Student: The target is an XRE-family HTH domain transcriptional regulator from Sphingomonas endophytica: MKEQAEFADWADFPARLRLARRQLGLNQTDFAAIGSVSLNSQGKYEAGLTEPSASYFASLAAAGVDVHWLLTGQRSAGALDEDLSIVVDAIAPLSGDQRAAILAVIHAFAS

The starting nanobody, numbered sequentially along its chain, is: DVQLQASGGGSVQAGGSLRLSCVASQNVLRYGENGWYRQVPGSQRERVALIYLDETDYAGSVEGRFTISRDNAKNSIYLQMNNLKPEDSAVYYCRANSGNQYWGQGTQVTVSS

Tutor: All structures and effects here are computed predictions, assessed at the interface rather than measured.

Student: What does E33R do in CDR1?

Tutor: Predicted binding is greatly reduced. The binder's Glu33 forms a salt bridge with target Arg16, and both hydrogen-bonds to and rests against target Trp69. The variant has no reliable placement, but arginine would presumably replace attraction to Arg16 with repulsion. The starting design remains the baseline.

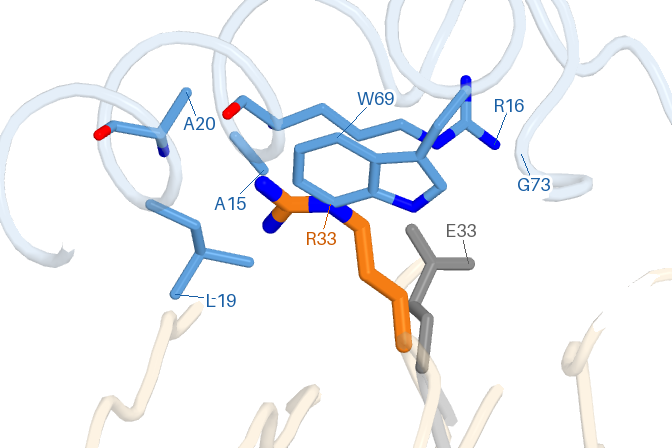
E33R laid onto the earlier pose near target Arg16 and Trp69, with the old side chain gray, the new one orange and target residues blue. In every panel, a dashed line is a polar contact in that particular model; some don't hold up in repeat predictions, and the text doesn't count them.

Student: How about T56N in CDR2?

Tutor: Predicted binding is essentially unchanged. Thr56 hydrogen-bonds to target Arg22 through its own backbone, and asparagine does the same, which probably explains why the side chain matters little. Threonine stays.

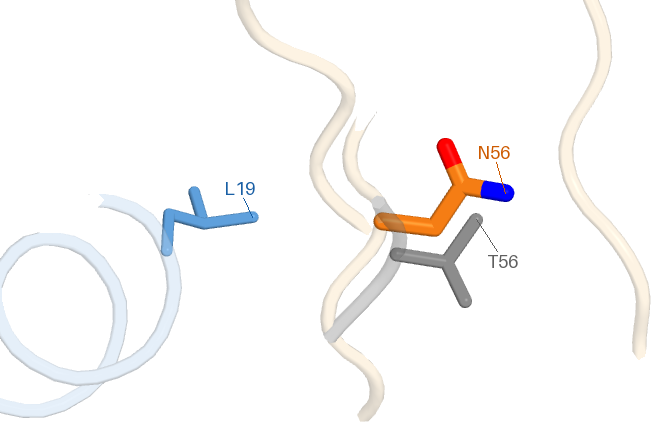
T56N, shown with target Leu19.

Student: And Y52S, in the same loop?

Tutor: It is predicted to bind worse. Tyr52 lies against target Leu19, Gln23 and Trp69, hydrogen-bonds to Arg75, and bonds to Gln23 through its backbone. The variant's position is uncertain, but serine is likely too small to cover the surface that the ring does. We keep tyrosine.

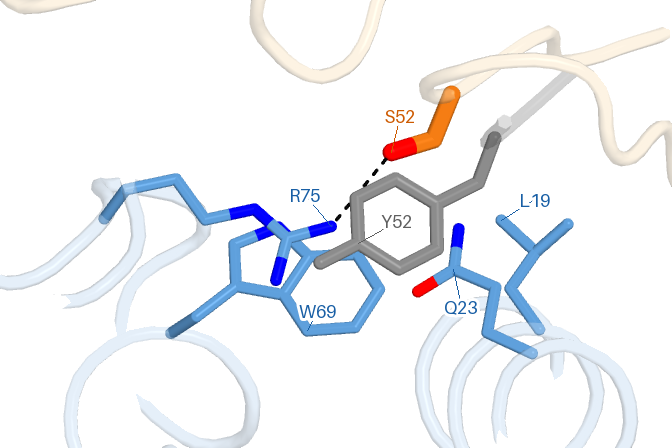
Y52S, with target Leu19, Gln23, Trp69 and Arg75.

Student: What happens with G99R in CDR3?

Tutor: Predicted affinity is higher, and this becomes the baseline. Gly99 only grazes target Gln74, Gly78, Ser85 and Asp89, and arginine likewise just brushes Gln74 and Ala77. The binder shifts, however, and its Asn97 now rests against target Gly73. The benefit may come from how the loop sits, since the arginine's own contacts don't explain it.

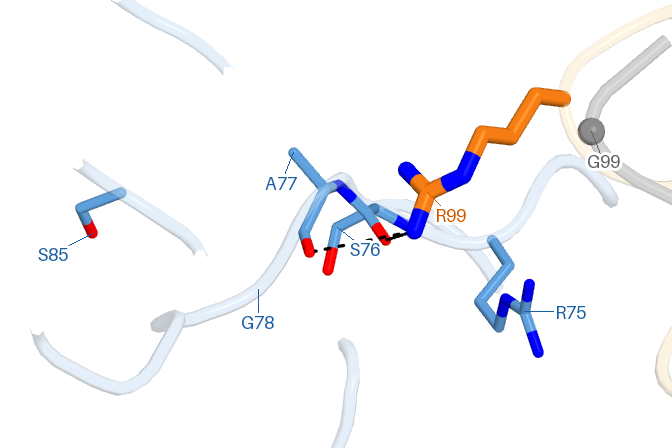
G99R beside the target stretch from Arg75 to Gly78, and Ser85.

Student: What about an acid at position 56, T56D?

Tutor: That is predicted to be neutral. The backbone bond to target Arg22 persists, while the binder's Leu53 loses contact with target Gln23. Aspartate gains no salt bridge, so a nearby arginine is apparently not enough to make an acid useful. The baseline stands.

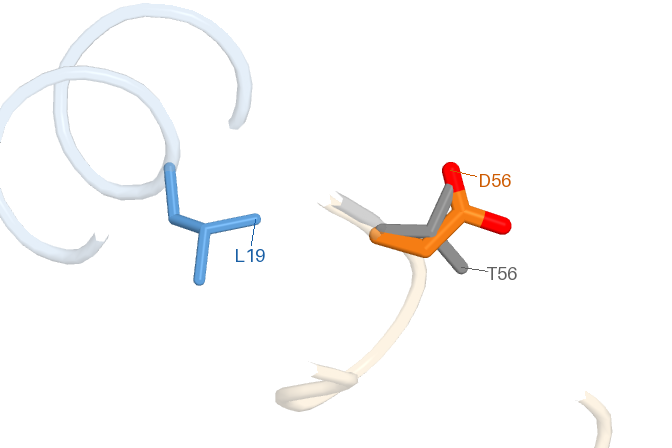
T56D near target Leu19, with the old binder laid onto the new pose.

Student: How does N100P fare in CDR3?

Tutor: It is predicted to stabilize the complex, and we carry it forward with Arg99. Both asparagine and proline make only glancing contact with target Gln74, but their neighbors gain hydrogen bonds. The binder's Asn97 reaches the backbone of target Thr72, Ser98 bonds through its backbone to Gln74, and Arg99 reaches the backbone of Arg75. Proline restricts backbone rotation, so it may hold CDR3 in a shape that fits this target loop.

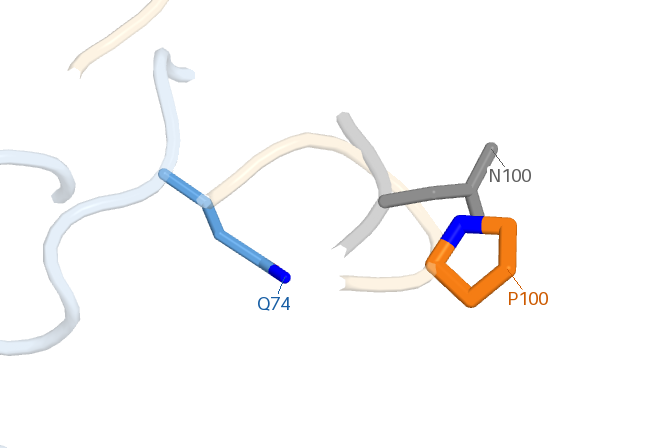
N100P, shown with target Gln74.

Student: What does R95N do, earlier in CDR3?

Tutor: Predicted affinity is much lower. Arg95 forms salt bridges with target Asp9 and Asp12, despite lying near the positive Arg16. Asparagine, shorter and neutral, makes no lasting contact, and the binder's framework Arg47 also loses its hydrogen bond to the backbone of target Ala11. The acidic patch seems to need a long, positive partner, so arginine stays.

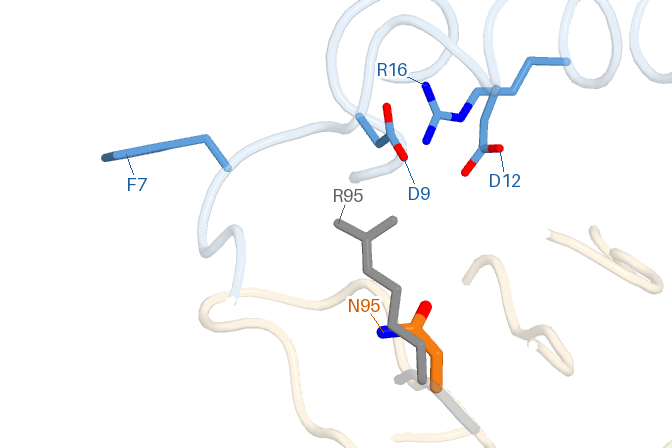
R95N, with target Phe7, Asp9, Asp12 and Arg16.

Student: And R95G?

Tutor: It too is predicted to be strongly deleterious. No dependable pose emerges, but glycine has no side chain to pair with target Asp9 or Asp12. Loss of those salt bridges is the likely cause shared by both replacements.

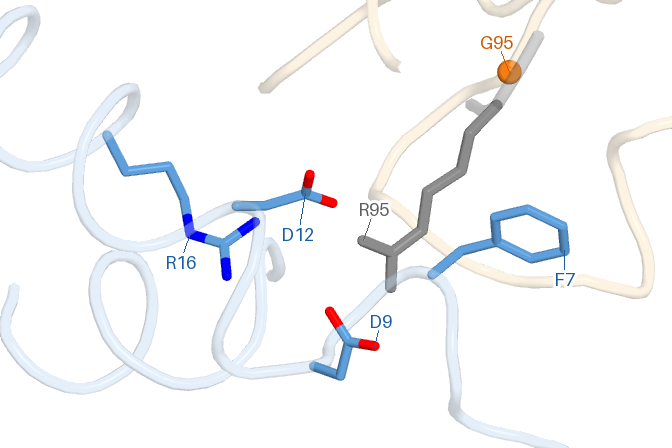
R95G, with target Phe7, Asp9, Asp12 and Arg16.

Student: What about D57N in CDR2?

Tutor: Predicted binding is sharply reduced. Asp57 sits against target Ala15 and Leu19 and forms salt bridges with Arg18 and Arg22. Asparagine preserves the packing but loses the bridges, and the binder's Arg47 again lets go of target Ala11. Because the two side chains are so alike in shape, charge is probably what counts. Aspartate is retained.

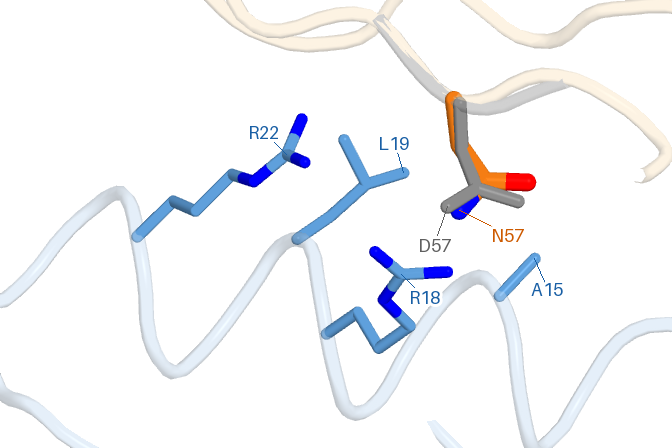
D57N among target Ala15, Arg18, Leu19 and Arg22.

Student: How does E33P turn out?

Tutor: It is predicted to destabilize the complex severely, so we leave it out. The variant cannot be placed with confidence. Proline can supply neither glutamate's salt bridge to target Arg16 nor its hydrogen bond to Trp69, and it may also distort CDR1.

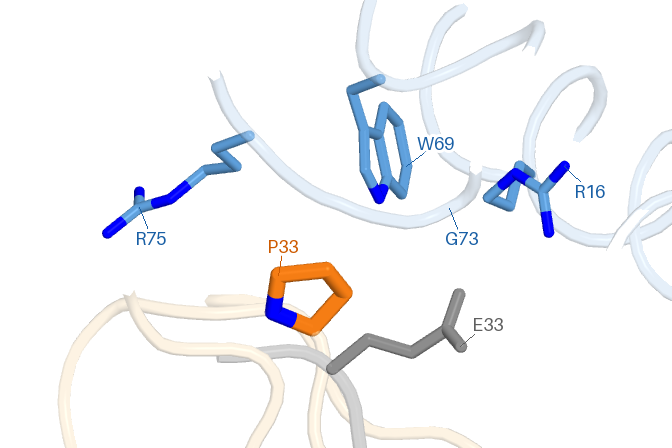
E33P, with target Arg16, Trp69, Gly73 and Arg75.

Student: What if R99G restores the original glycine, with Pro100 now in place?

Tutor: That variant is predicted to bind far worse. Arg99's hydrogen bond to the backbone of target Arg75 gives way to a bond from the glycine backbone to Gln74. The pose moves: the binder's Gln101 gains a bond to target Asp9, but its Arg47 and Asn97 lose theirs to target Ala11 and Thr72. Arg99 appears to help seat the whole binder, and it stays.

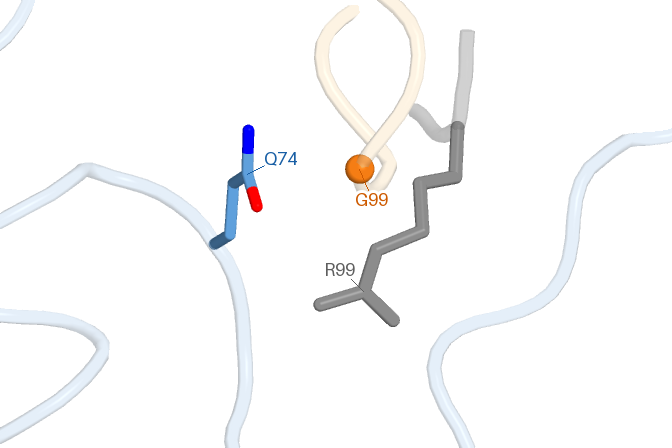
R99G near target Gln74, with the old binder laid onto the new pose.

Student: And a hydrophobic residue at position 57, D57V?

Tutor: Predicted affinity is lower, though the drop is smaller than with asparagine. Valine also keeps the packing on target Ala15 and Leu19 while losing the bridges to Arg18 and Arg22. This time the binder's Glu55 picks up a salt bridge with Arg22, which may partly compensate. The baseline keeps Asp57.

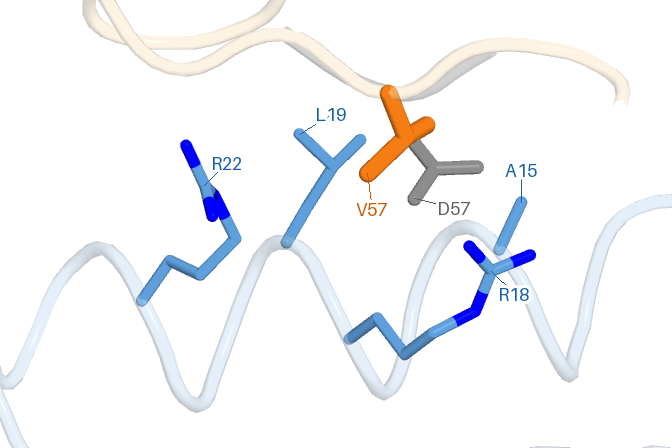
D57V among target Ala15, Arg18, Leu19 and Arg22.

Student: What does L53F do in CDR2?

Tutor: Predicted binding is reduced. Leu53 rests on target Gln23, whereas phenylalanine lies against Arg75, and the binder's Tyr52 loses its backbone bond to Gln23. The bulkier ring seems to trade the loop's hold on Gln23 for a less useful contact, so leucine remains.

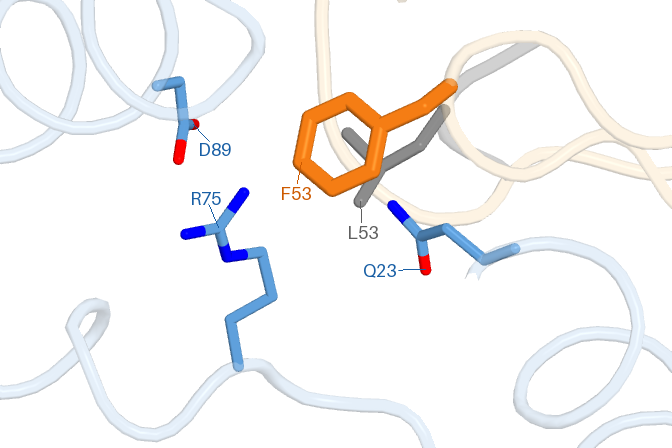
L53F, with target Gln23, Arg75 and Asp89.

Student: How about L50R, also in CDR2?

Tutor: It is predicted to be highly deleterious and is not kept. Leu50 packs against target Asp12 and Leu19. Arginine might in principle pair with Asp12, but the variant's pose is too uncertain to show that. A long, charged side chain probably fits poorly against the nonpolar Leu19.

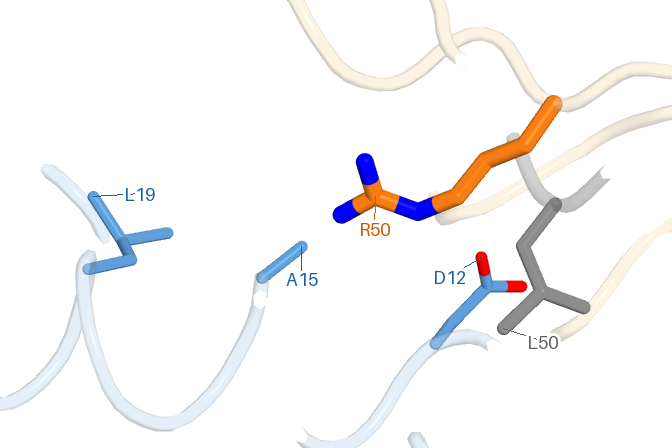
L50R, with target Asp12, Ala15 and Leu19.

Student: What happens with G32H in CDR1?

Tutor: Predicted binding is improved, making this the new baseline alongside Arg99 and Pro100. Histidine, like glycine, only skims target Arg75. Meanwhile the binder's Tyr52 stops packing against Arg75, and its Asn97 loses the bond to target Thr72. These contacts don't account for the gain. Replacing a flexible glycine might steady CDR1, but that is conjecture.

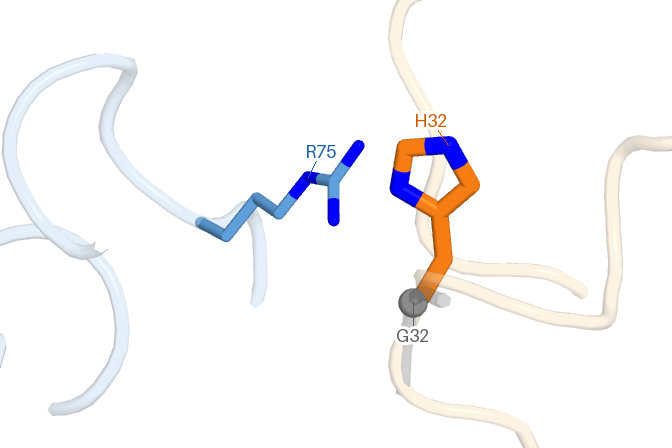
G32H near target Arg75, with the old binder laid onto the new pose.

Student: What about E33Y next door?

Tutor: Predicted affinity falls steeply. Tyrosine hydrogen-bonds to target Asp12 and Arg16 and lies against both, as well as Trp69 and Gly73. Yet glutamate's salt bridge to Arg16 and hydrogen bond to Trp69 are gone. The binder shifts, its Arg45 pairing with target Glu3 while Asn97 and Arg99 lose their packing on target Gly73 and Gln74. Arginine, proline and tyrosine all lack the acid, which suggests it is worth more than extra contact, even with target Asp12 close by. Glu33 stays.

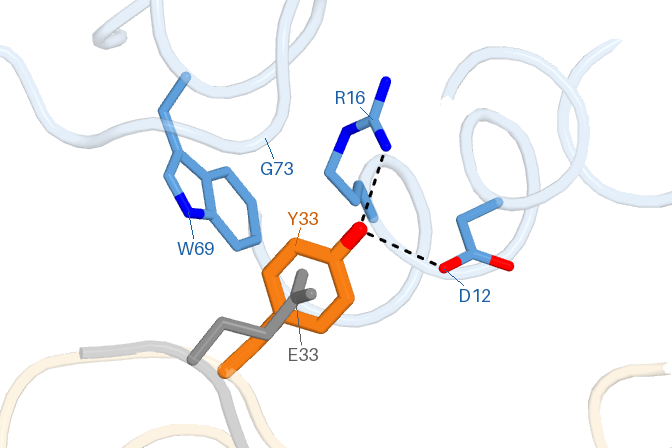
E33Y, with target Asp12, Arg16, Trp69 and Gly73.

Student: How does S98A fare in CDR3?

Tutor: Predicted binding is about the same. Ser98 bonds to target Gln74 through its backbone, and alanine preserves that bond, so the hydroxyl looks dispensable. The baseline keeps serine.

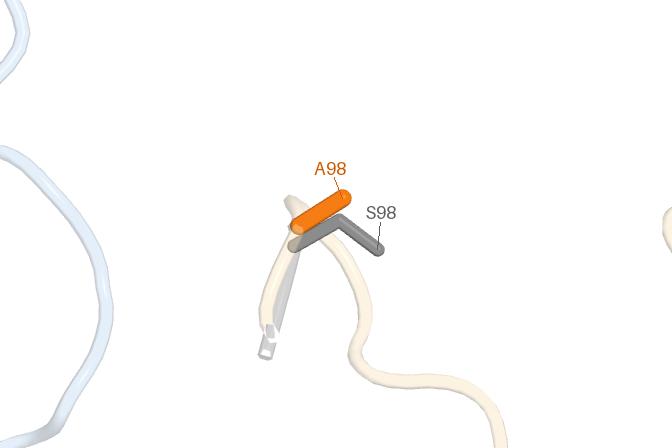
S98A, with no target residue close enough to be drawn.

Student: And Q26S in CDR1?

Tutor: It is predicted to be neutral and is not carried forward. Neither glutamine nor serine makes a sustained contact with the target, so there is probably little to gain or lose.

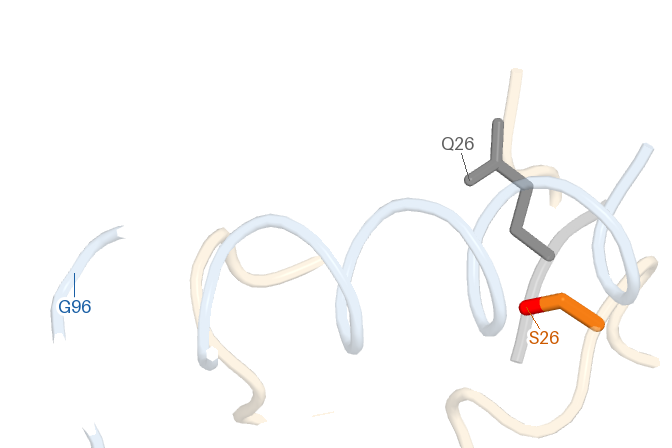
Q26S, shown with target Gly96.

Student: Which design comes out best overall?

Tutor: The one with G32H+G99R+N100P. It is predicted to bind far better than the starting design, although its modelled interface is only moderately confident. Its sequence is: DVQLQASGGGSVQAGGSLRLSCVASQNVLRYHENGWYRQVPGSQRERVALIYLDETDYAGSVEGRFTISRDNAKNSIYLQMNNLKPEDSAVYYCRANSRPQYWGQGTQVTVSS

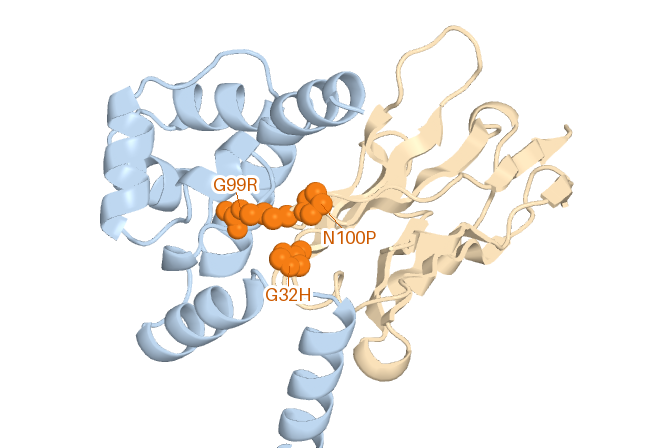
The whole final complex, with the target pale blue, the binder pale orange and the side chains that differ from the start as orange spheres.

Student: So what does this target want from a binder?

Tutor: The predictions favor matching charges along its helical face. The binder needs glutamate at 33 for target Arg16 and Trp69, aspartate at 57 for Arg18 and Arg22, and arginine at 95 for Asp9 and Asp12. The binder's framework Tyr37 and Arg47 also engage target Asp12, though neither was varied.

Around those charges, the predictions favor leucine at 50 against target Leu19, tyrosine at 52 against Trp69, and leucine at 53 against Gln23. In CDR3, Arg99 and Pro100 appear to help the binder hydrogen-bond along the target loop from Gly73 to Arg75, with Arg99 also reaching target His68 in the final model. Histidine is favored over glycine at 32, for unclear reasons. Positions 26, 56 and 98, which make backbone contact or none, tolerate the changes tried.

The predictions argue against removing or reversing the key charges, even when the replacement keeps the shape or adds contacts. They also disfavor a charged arginine at 50, a small side chain at 52, a bulky ring at 53 and glycine at 99.